# A nanobody against ribosomal protein S24e

A protein surface that mixes polar and hydrophobic side chains poses a double problem: a binder must cover the greasy parts while replacing the hydrogen bonds that polar groups lose when water is displaced. Here that surface belongs to the 30S ribosomal protein S24e from Parvarchaeum. All structures and binding effects below come from computer prediction, not from laboratory measurement.

Target sequence: MELKIESNKNDMYFDRDIIEFRIKLESGEMAKIEDVKKALEAQGVNGTILIYTIKSLYGKNEAKGIAHLYKDEKTAMKVLPKYILKKNGIENGKEETKKQ

Starting nanobody: QVQLVESGGGLVRTGGSLRLSCAASGSISSDLTFKWYRQAPGLQREWIATINSEGGAMYASSVEGRFTGSRENEETVYLYLNNLEPEDTAVYYCEVIDRGYRASYWGQGTQVTVSS

Predicted structure:
Amino acid sequence: MELKIESNKNDMYFDRDIIEFRIKLESGEMAKIEDVKKALEAQGVNGTILIYTIKSLYGKNEAKGIAHLYKDEKTAMKVLPKYILKKNGIENGKEETKKQ
Amino acid sequence: QVQLVESGGGLVRTGGSLRLSCAASGSISSDLTFKWYRQAPGLQREWIATINSEGGAMYASSVEGRFTGSRENEETVYLYLNNLEPEDTAVYYCEVIDRGYRASYWGQGTQVTVSS
């Protein structure tokens, strides 16, 4: 996939950056969240990246999306609903079970 | 009190280069992120680059490959504008986001004019 960042703004209220991006997908390629995160990192996005939305553009092998950039996971967990955290691989309370 | 000092704007011919700088001083923390914007006549202000506190940079697609951001130190960043075109003519603004004190500040802008 080829990712282009269209905007990056700071949201001081929730202590995050909001990133708007577009992606071009190769034939048969899917916009998987982990691949999008890796593409954002390759574009210089460093920190805790959570994908908020990805929407396909009608009639094209393209999608547009919104990502959030937090300083750490704790900040994201205070702000985002569980379903967004889950789709990004973050689950409240489940990290405690890893200490067994 | 925080002060931002922008400099480096000017008049250049198509294909030319400039270096913009933005320096923050005053009551600031050590956790600063700098963002560059530009506003051409009659258009909305456009984000073009972010330089994070660790020196990493990200760019808008409109300037990727032509503009390079770098961090001189915790309080100063540069934006190198290469292969300039008339469409790059704008007032360029610096914003500093102080994540330690949860505040942001804007510079007054520096004019870049690219002649054909």

Numbering runs sequentially along each chain, without an antibody scheme. Substitutions are always in the binder, and the residues they touch are the target's. Each variant is made from, and compared with, the best design so far, called the parent sequence.

## The polar center and its flanks

We begin with lysine 35 to arginine and arginine 99 to lysine. In CDR1, Lys35 hydrogen-bonds to target Asn8, rests against Asn10 and forms a salt bridge with Asp17, while Arg99 in CDR3 grazes Lys71. Due to this exchange, the predicted interaction is severely undermined. No reliable binding arrangement emerges. Both charges are conserved, so side-chain shape probably matters at one position or both.

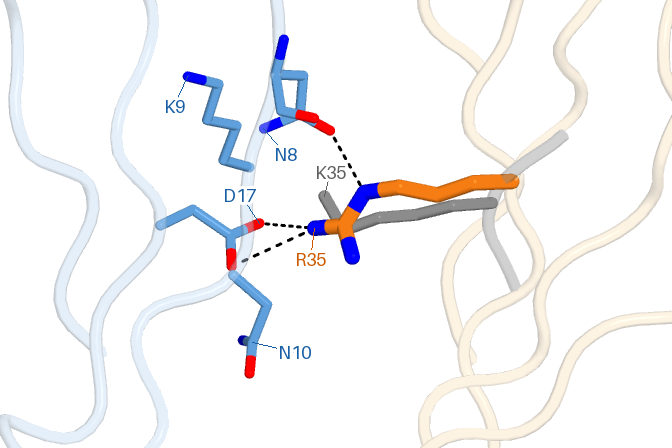
Lysine 35 to arginine near target Asn8, Asn10 and Asp17, with the old side chain gray, the new one orange and target residues blue. Throughout, dashed lines are the polar contacts of just the one model drawn; the discussion ignores those that don't recur across predictions.

In CDR2, threonine 50 to valine accompanies asparagine 52 to aspartate. Thr50 hydrogen-bonds to target Asn8, and Asn52 brushes Gly44 and Asn46. The variant performs far worse than the parent sequence in the prediction. Its placement is uncertain, but valine lacks threonine's hydroxyl, and aspartate may bring an unwelcome charge.

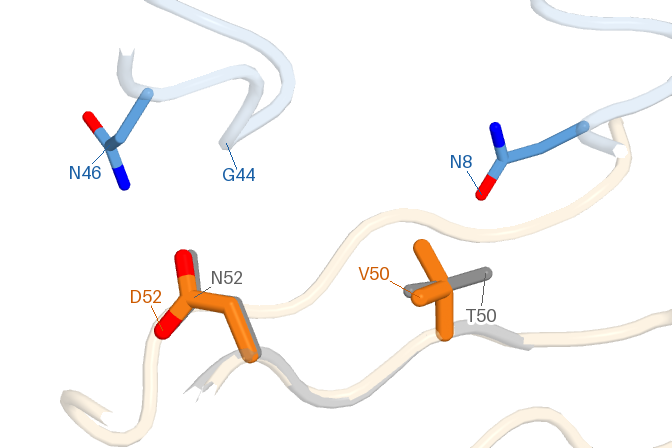
Threonine 50 to valine and asparagine 52 to aspartate, overlaid on the parent's pose near target Asn8, Gly44 and Asn46.

Next come lysine 35 to isoleucine and arginine 99 to phenylalanine, at the residues facing target Asp17 and Lys71. The predicted affinity trails the parent's by a wide margin. No dependable complex forms. Isoleucine cannot pair with Asp17, a plausible cause, although phenylalanine may contribute.

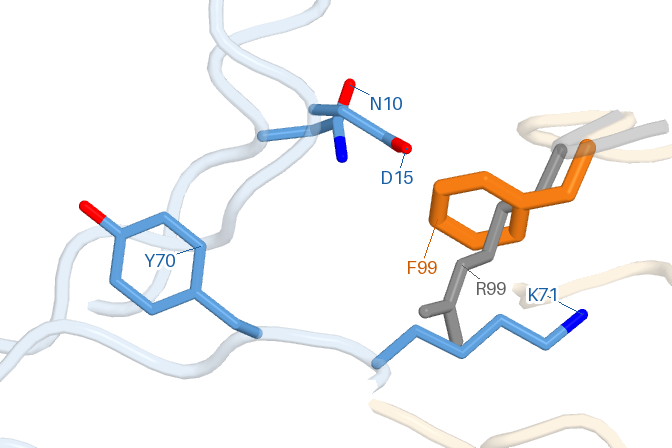
Arginine 99 to phenylalanine, overlaid on the parent's pose near target Asn10, Asp15 and Lys71.

Alanine 103 to arginine alters a CDR3 residue that skims target Met12. It is predicted to roughly preserve affinity, and is not adopted. Arginine makes no closer contact, suggesting a peripheral position, and the salt bridge from binder Asp31 to target Lys71 disappears without evident net cost.

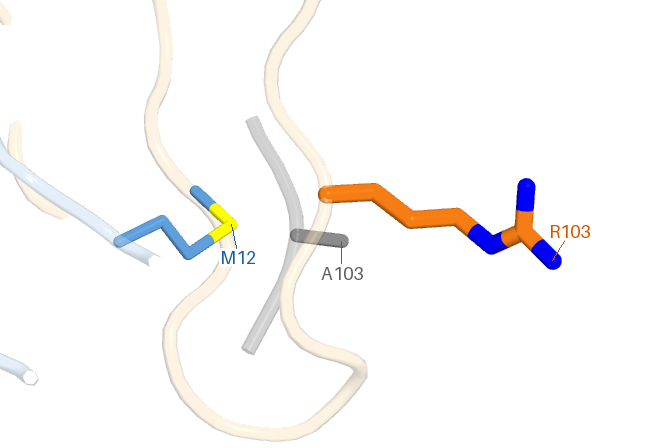
Alanine 103 to arginine beside target Met12.

Alanine 57 to leucine is paired with isoleucine 97 to leucine. Ala57 lies at the fringe of target Gln43 and Gly44, while Ile97 sits against Asn10. These substitutions greatly undermine the modelled interaction. The binder has no convincing placement, perhaps because of added bulk at 57 or altered branching at 97. The starting design remains the parent.

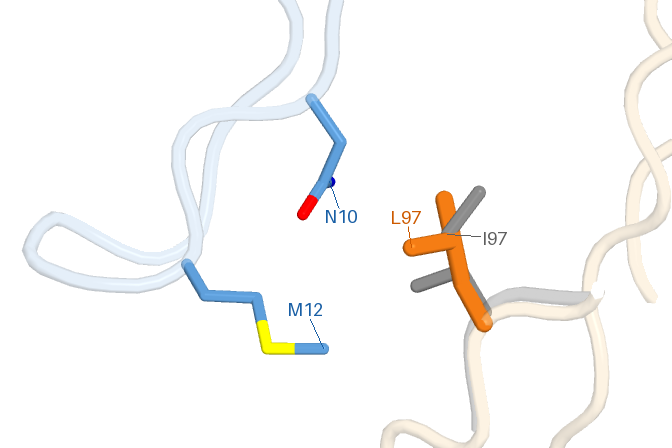
Isoleucine 97 to leucine near target Asn10 and Met12.

## CDR2 against the target's strands

Methionine 58 to tyrosine changes a residue lying on target Ile5, Asn8 and Val45. This variant is predicted to perform better than the parent sequence and replaces it. Tyrosine keeps those contacts, reaches Ile19 and Gly44, and hydrogen-bonds to Asn8 and Asp17. It appears to suit the mixed surface, with a ring for the hydrophobic patch and a hydroxyl for its polar border.

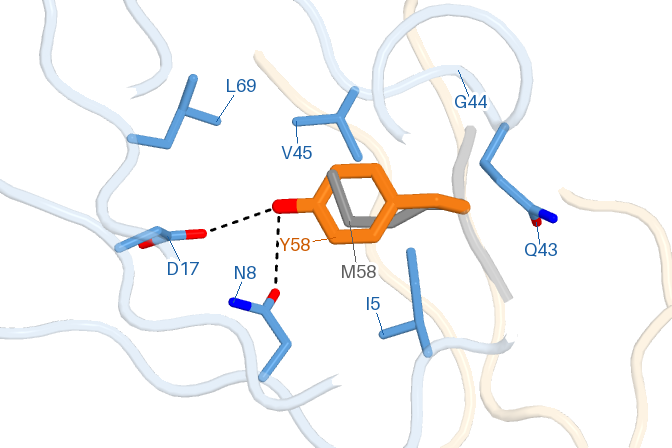
Methionine 58 to tyrosine among target Ile5, Asn8, Asp17 and Val45.

Asparagine 52 to tyrosine enlarges the residue beside target Gly44 and Asn46. The computed affinity trails that of the parent sequence, which stays. Tyr52 leans on Asn46 and Leu69 and hydrogen-bonds to the Asn46 backbone. However, binder Thr50 loses its bond to Asn8, Tyr58 its bond to Asp17, and Trp47 its contact with Glu6. The two tyrosines may be unable to settle well together.

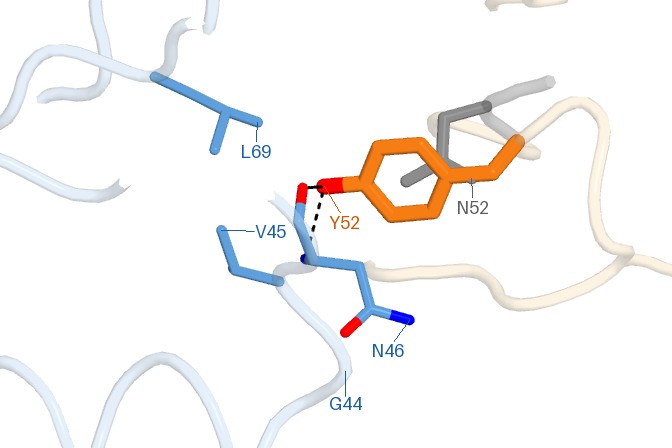
Asparagine 52 to tyrosine near target Gly44, Asn46 and Leu69.

Tyrosine 58 to glutamine comes with arginine 102 to isoleucine. Tyr58 covers the patch around target Ile5, while Arg102 in CDR3 rests on Met12 and hydrogen-bonds to its backbone. The pair is predicted to reduce affinity sharply. No trustworthy arrangement appears. Glutamine offers less hydrophobic surface and isoleucine's side chain cannot hydrogen-bond, so either could be responsible.

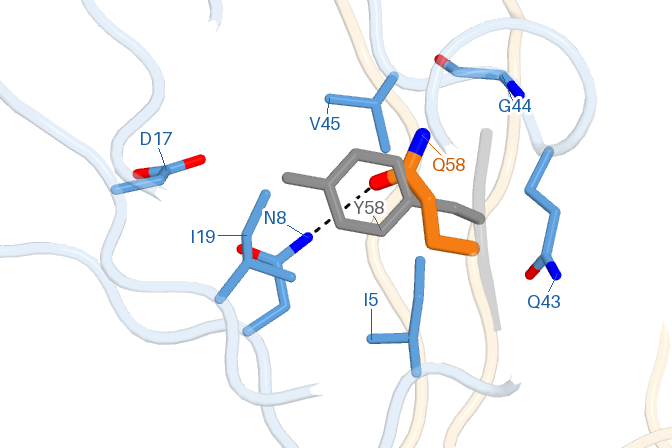
Tyrosine 58 to glutamine near target Ile5, Asn8, Asp17 and Ile19.

Tyrosine 58 to aspartate revisits that patch, alongside alanine 103 to leucine at the edge of target Met12. Due to these substitutions, the predicted interaction is badly undermined. The binder's position is unresolved. A carboxylate among hydrophobic residues and near target Asp17 is the likelier culprit, since position 103 has tolerated a large side chain.

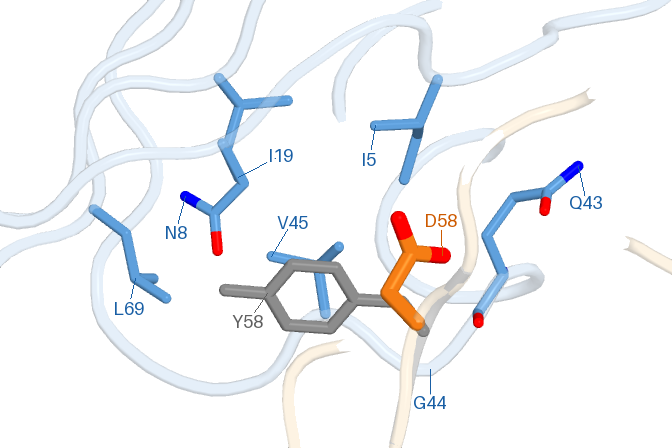
Tyrosine 58 to aspartate, overlaid on the parent's pose near target Ile5, Ile19 and Val45.

Asparagine 52 to tyrosine returns, now with tyrosine 58 to isoleucine. Asn52 has only glancing contacts, whereas Tyr58 both covers the patch and bonds to target Asn8 and Asp17. The variant outperforms the parent sequence in the prediction, and both substitutions carry forward. Ile58 contacts Ile5, Asn8, Ile19 and Gly44, while Tyr52 takes over the Asp17 hydrogen bond and rests on Leu69. Binder Arg102 loses its packing against Met12. Since Tyr52 alone is unfavorable, the smaller residue at 58 probably lets its ring find a better position.

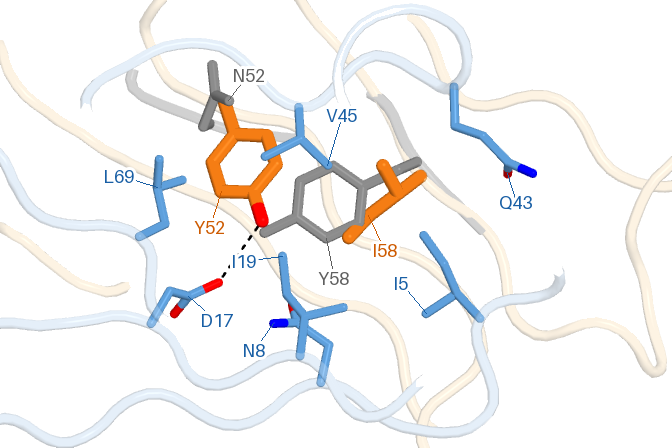
Asparagine 52 to tyrosine and tyrosine 58 to isoleucine near target Ile5, Asp17, Ile19 and Leu69.

## Around Asp17 and along the rim

Lysine 35 to arginine is now combined with tyrosine 59 to valine. Lys35 engages target Asn8, Asn10 and Asp17, while Tyr59 grazes Ile5. The predicted affinity falls far below the parent's. Arg35 keeps the salt bridge and adds contacts with Lys9 and the Asn8 backbone, Val59 remains marginal, and binder Ile58 loses touch with Ile19. The bulkier arginine may displace neighboring packing, though valine could also be at fault. Extra contacts need not mean a better fit.

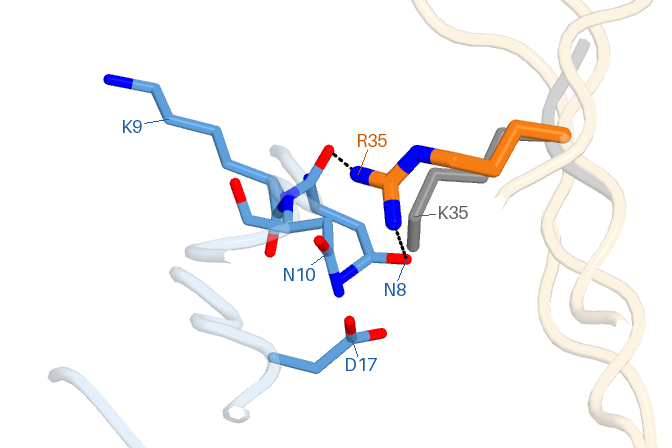
Lysine 35 to arginine near target Asn8, Lys9, Asn10 and Asp17.

Alanine 103 to arginine is tested in this newer parent, where the alanine still skims target Met12. It is predicted to leave affinity about the same, and alanine stays. Arginine again makes only fleeting contact, consistent with a position outside the main interface.

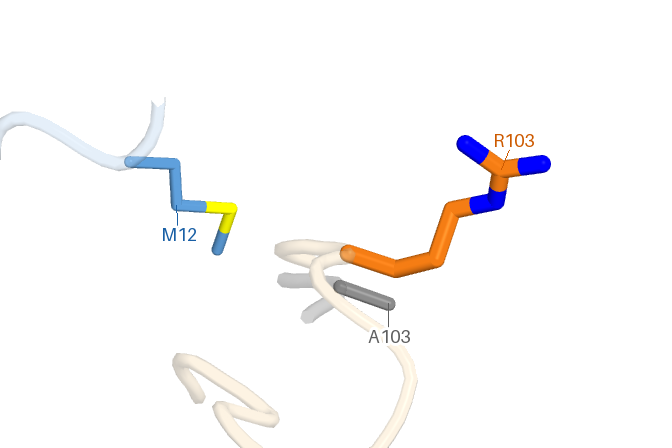
Alanine 103 to arginine near target Met12 in the newer parent.

Alanine 57 to threonine and tyrosine 59 to arginine alter residues that lightly touch target Gln43 and Gly44, and Ile5, respectively. Together they reinforce the modelled interaction, giving a new parent. Both new side chains remain marginal, so the contacts do not explain the gain.

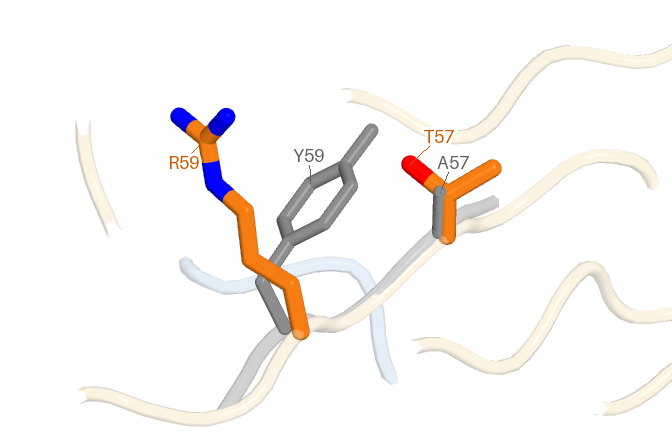
Alanine 57 to threonine and tyrosine 59 to arginine, with no target residue close enough to draw.

Tyrosine 52 to alanine is paired with arginine 59 to serine. Tyr52 bonds to target Asp17 and rests on it and Leu69, while Arg59 brushes Ile5. The variant is predicted to perform much worse than the parent sequence. Ala52 makes no lasting contact and Ser59 stays peripheral. Losing the ring and hydroxyl is the apparent explanation, although the change at 59 may add to it.

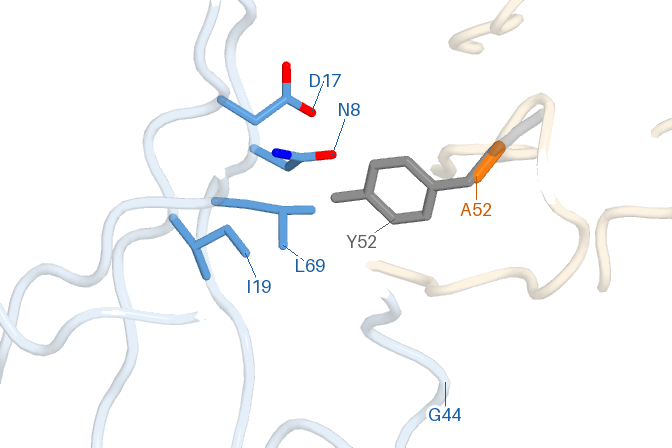
Tyrosine 52 to alanine near target Asp17, Ile19 and Leu69.

## CDR3 and its CDR2 partners

Isoleucine 58 to tyrosine accompanies arginine 102 to methionine. Ile58 lies on target Ile5, Asn8 and Gly44, and Arg102 now forms a salt bridge with Asp15. The computed affinity trails the parent's badly. No credible complex results. The variant restores the tyrosine pair suspected of crowding and removes a charge partner for Asp15, and both could hurt.

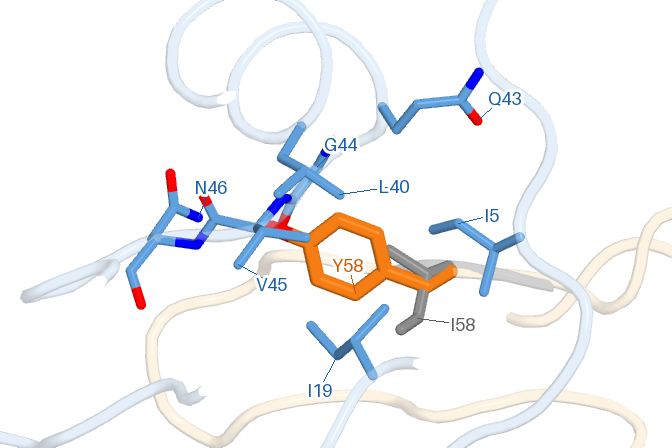
Isoleucine 58 to tyrosine, overlaid on the parent's pose near target Ile5, Ile19 and Val45.

Next are isoleucine 97 to lysine and arginine 102 to leucine. Ile97 contacts target Asn10 and Met12, while Arg102 pairs with Asp15. The combination is predicted to reduce affinity greatly. Lys97 keeps isoleucine's contacts and takes over the salt bridge, binder Glu95 gains a hydrogen bond to Asn10, and Leu102 only grazes Met12. Apparently a salt bridge from another position cannot compensate, perhaps because lysine is costly to bury there.

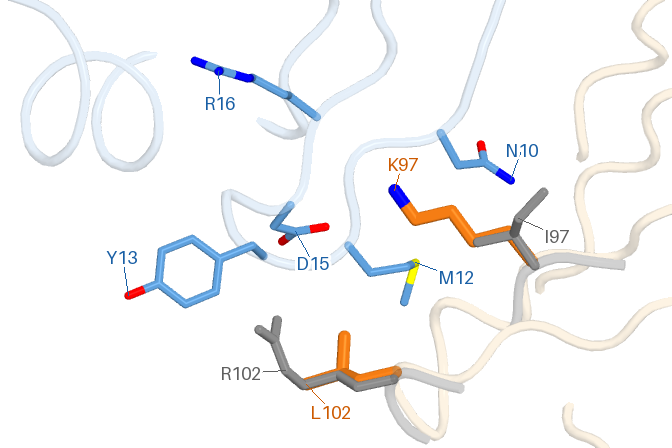
Isoleucine 97 to lysine and arginine 102 to leucine near target Asn10, Met12 and Asp15.

Glycine 56 to asparagine joins arginine 99 to tyrosine. Gly56 hardly reaches target Gly44 and Asn46, and Arg99 only skims Asp15 and Lys71. With these substitutions the predicted interaction is reinforced, and both are kept. Asn56 hydrogen-bonds to the Gly44 backbone, while Tyr99 bonds to Asn10 and lies against Lys71. Either may help, and tyrosine plausibly makes a better neighbor for lysine than another positive charge does.

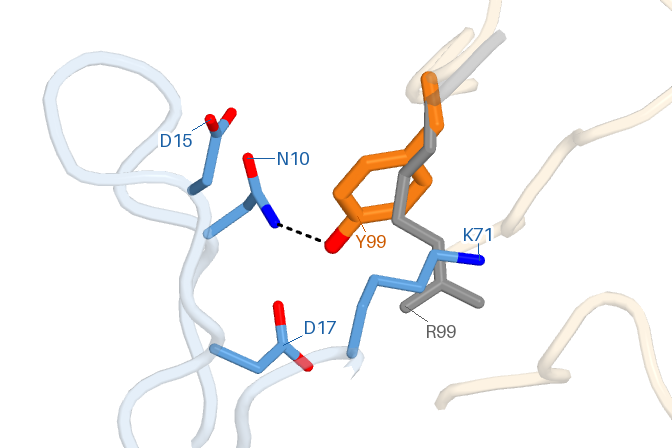
Arginine 99 to tyrosine near target Asn10, Asp15 and Lys71.

Arginine 59 to glutamate comes with arginine 102 to glutamine. Arg59 brushes target Ile5, while Arg102 engages Asp15 and the Met12 backbone. The variant performs worse than the parent sequence in the prediction and is set aside. Gln102 retains only a hydrogen bond to Asp15, Glu59 stays marginal, and binder Ser61 gains a hydrogen bond to the Ile5 backbone. Losing the salt bridge may explain the decline, as may reversing the charge at 59.

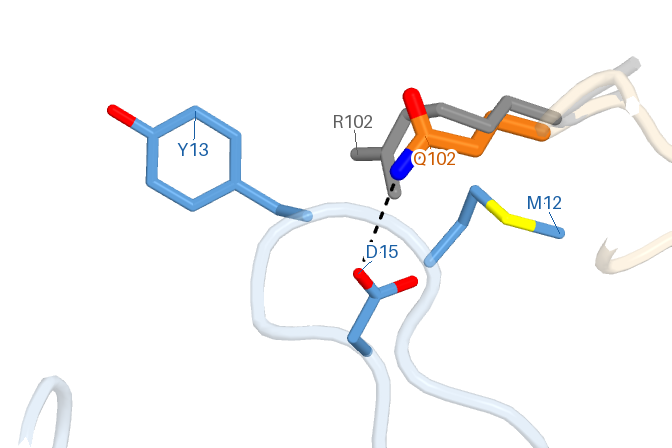
Arginine 102 to glutamine near target Met12, Tyr13 and Asp15.

## What this surface asks of a binder

The best design carries Tyr52, Asn56, Thr57, Ile58, Arg59 and Tyr99. It is predicted to bind far better than the start, with a confidently modelled interface.

Final nanobody: QVQLVESGGGLVRTGGSLRLSCAASGSISSDLTFKWYRQAPGLQREWIATIYSEGNTIRASSVEGRFTGSRENEETVYLYLNNLEPEDTAVYYCEVIDYGYRASYWGQGTQVTVSS

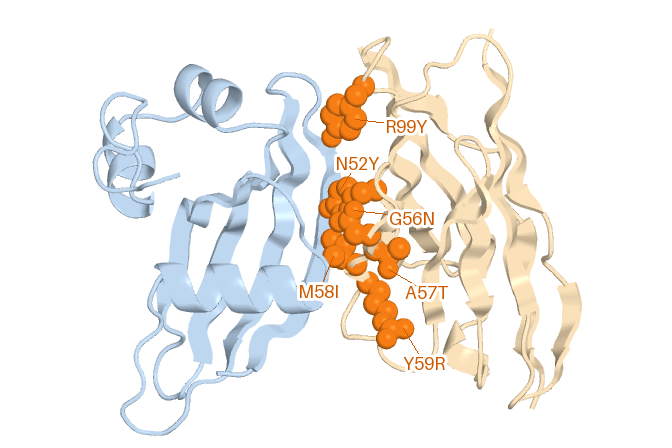
The final complex, with the target pale blue, the binder pale orange and side chains that differ from the start as orange spheres.

The predictions favor a polar center, with binder Lys35 and Tyr52 engaging target Asp17, and Thr50 bonding to Asn8. Beside it, compact, hydrophobic Ile58 covers target Ile5, Ile19 and Val45. Framework residues Trp47 and Ser61 hold the strand around target Ile5, and Asn56 supplies a hydrogen bond to Gly44.

On the CDR3 side, they favor hydrophobic Ile97 against target Asn10 and Met12, aromatic Tyr99 between Asn10 and Lys71, and positively charged Arg102 at Asp15. Binder Asp31 also pairs with target Lys71. Thr57 and Arg59 help as a pair for unclear reasons, while arginine at 103 adds little.

The predictions argue against tyrosines at both 52 and 58, glutamine or aspartate at 58, and replacing Lys35 or Arg102. Most of these warnings come from paired substitutions, so the blame on any single residue remains an inference.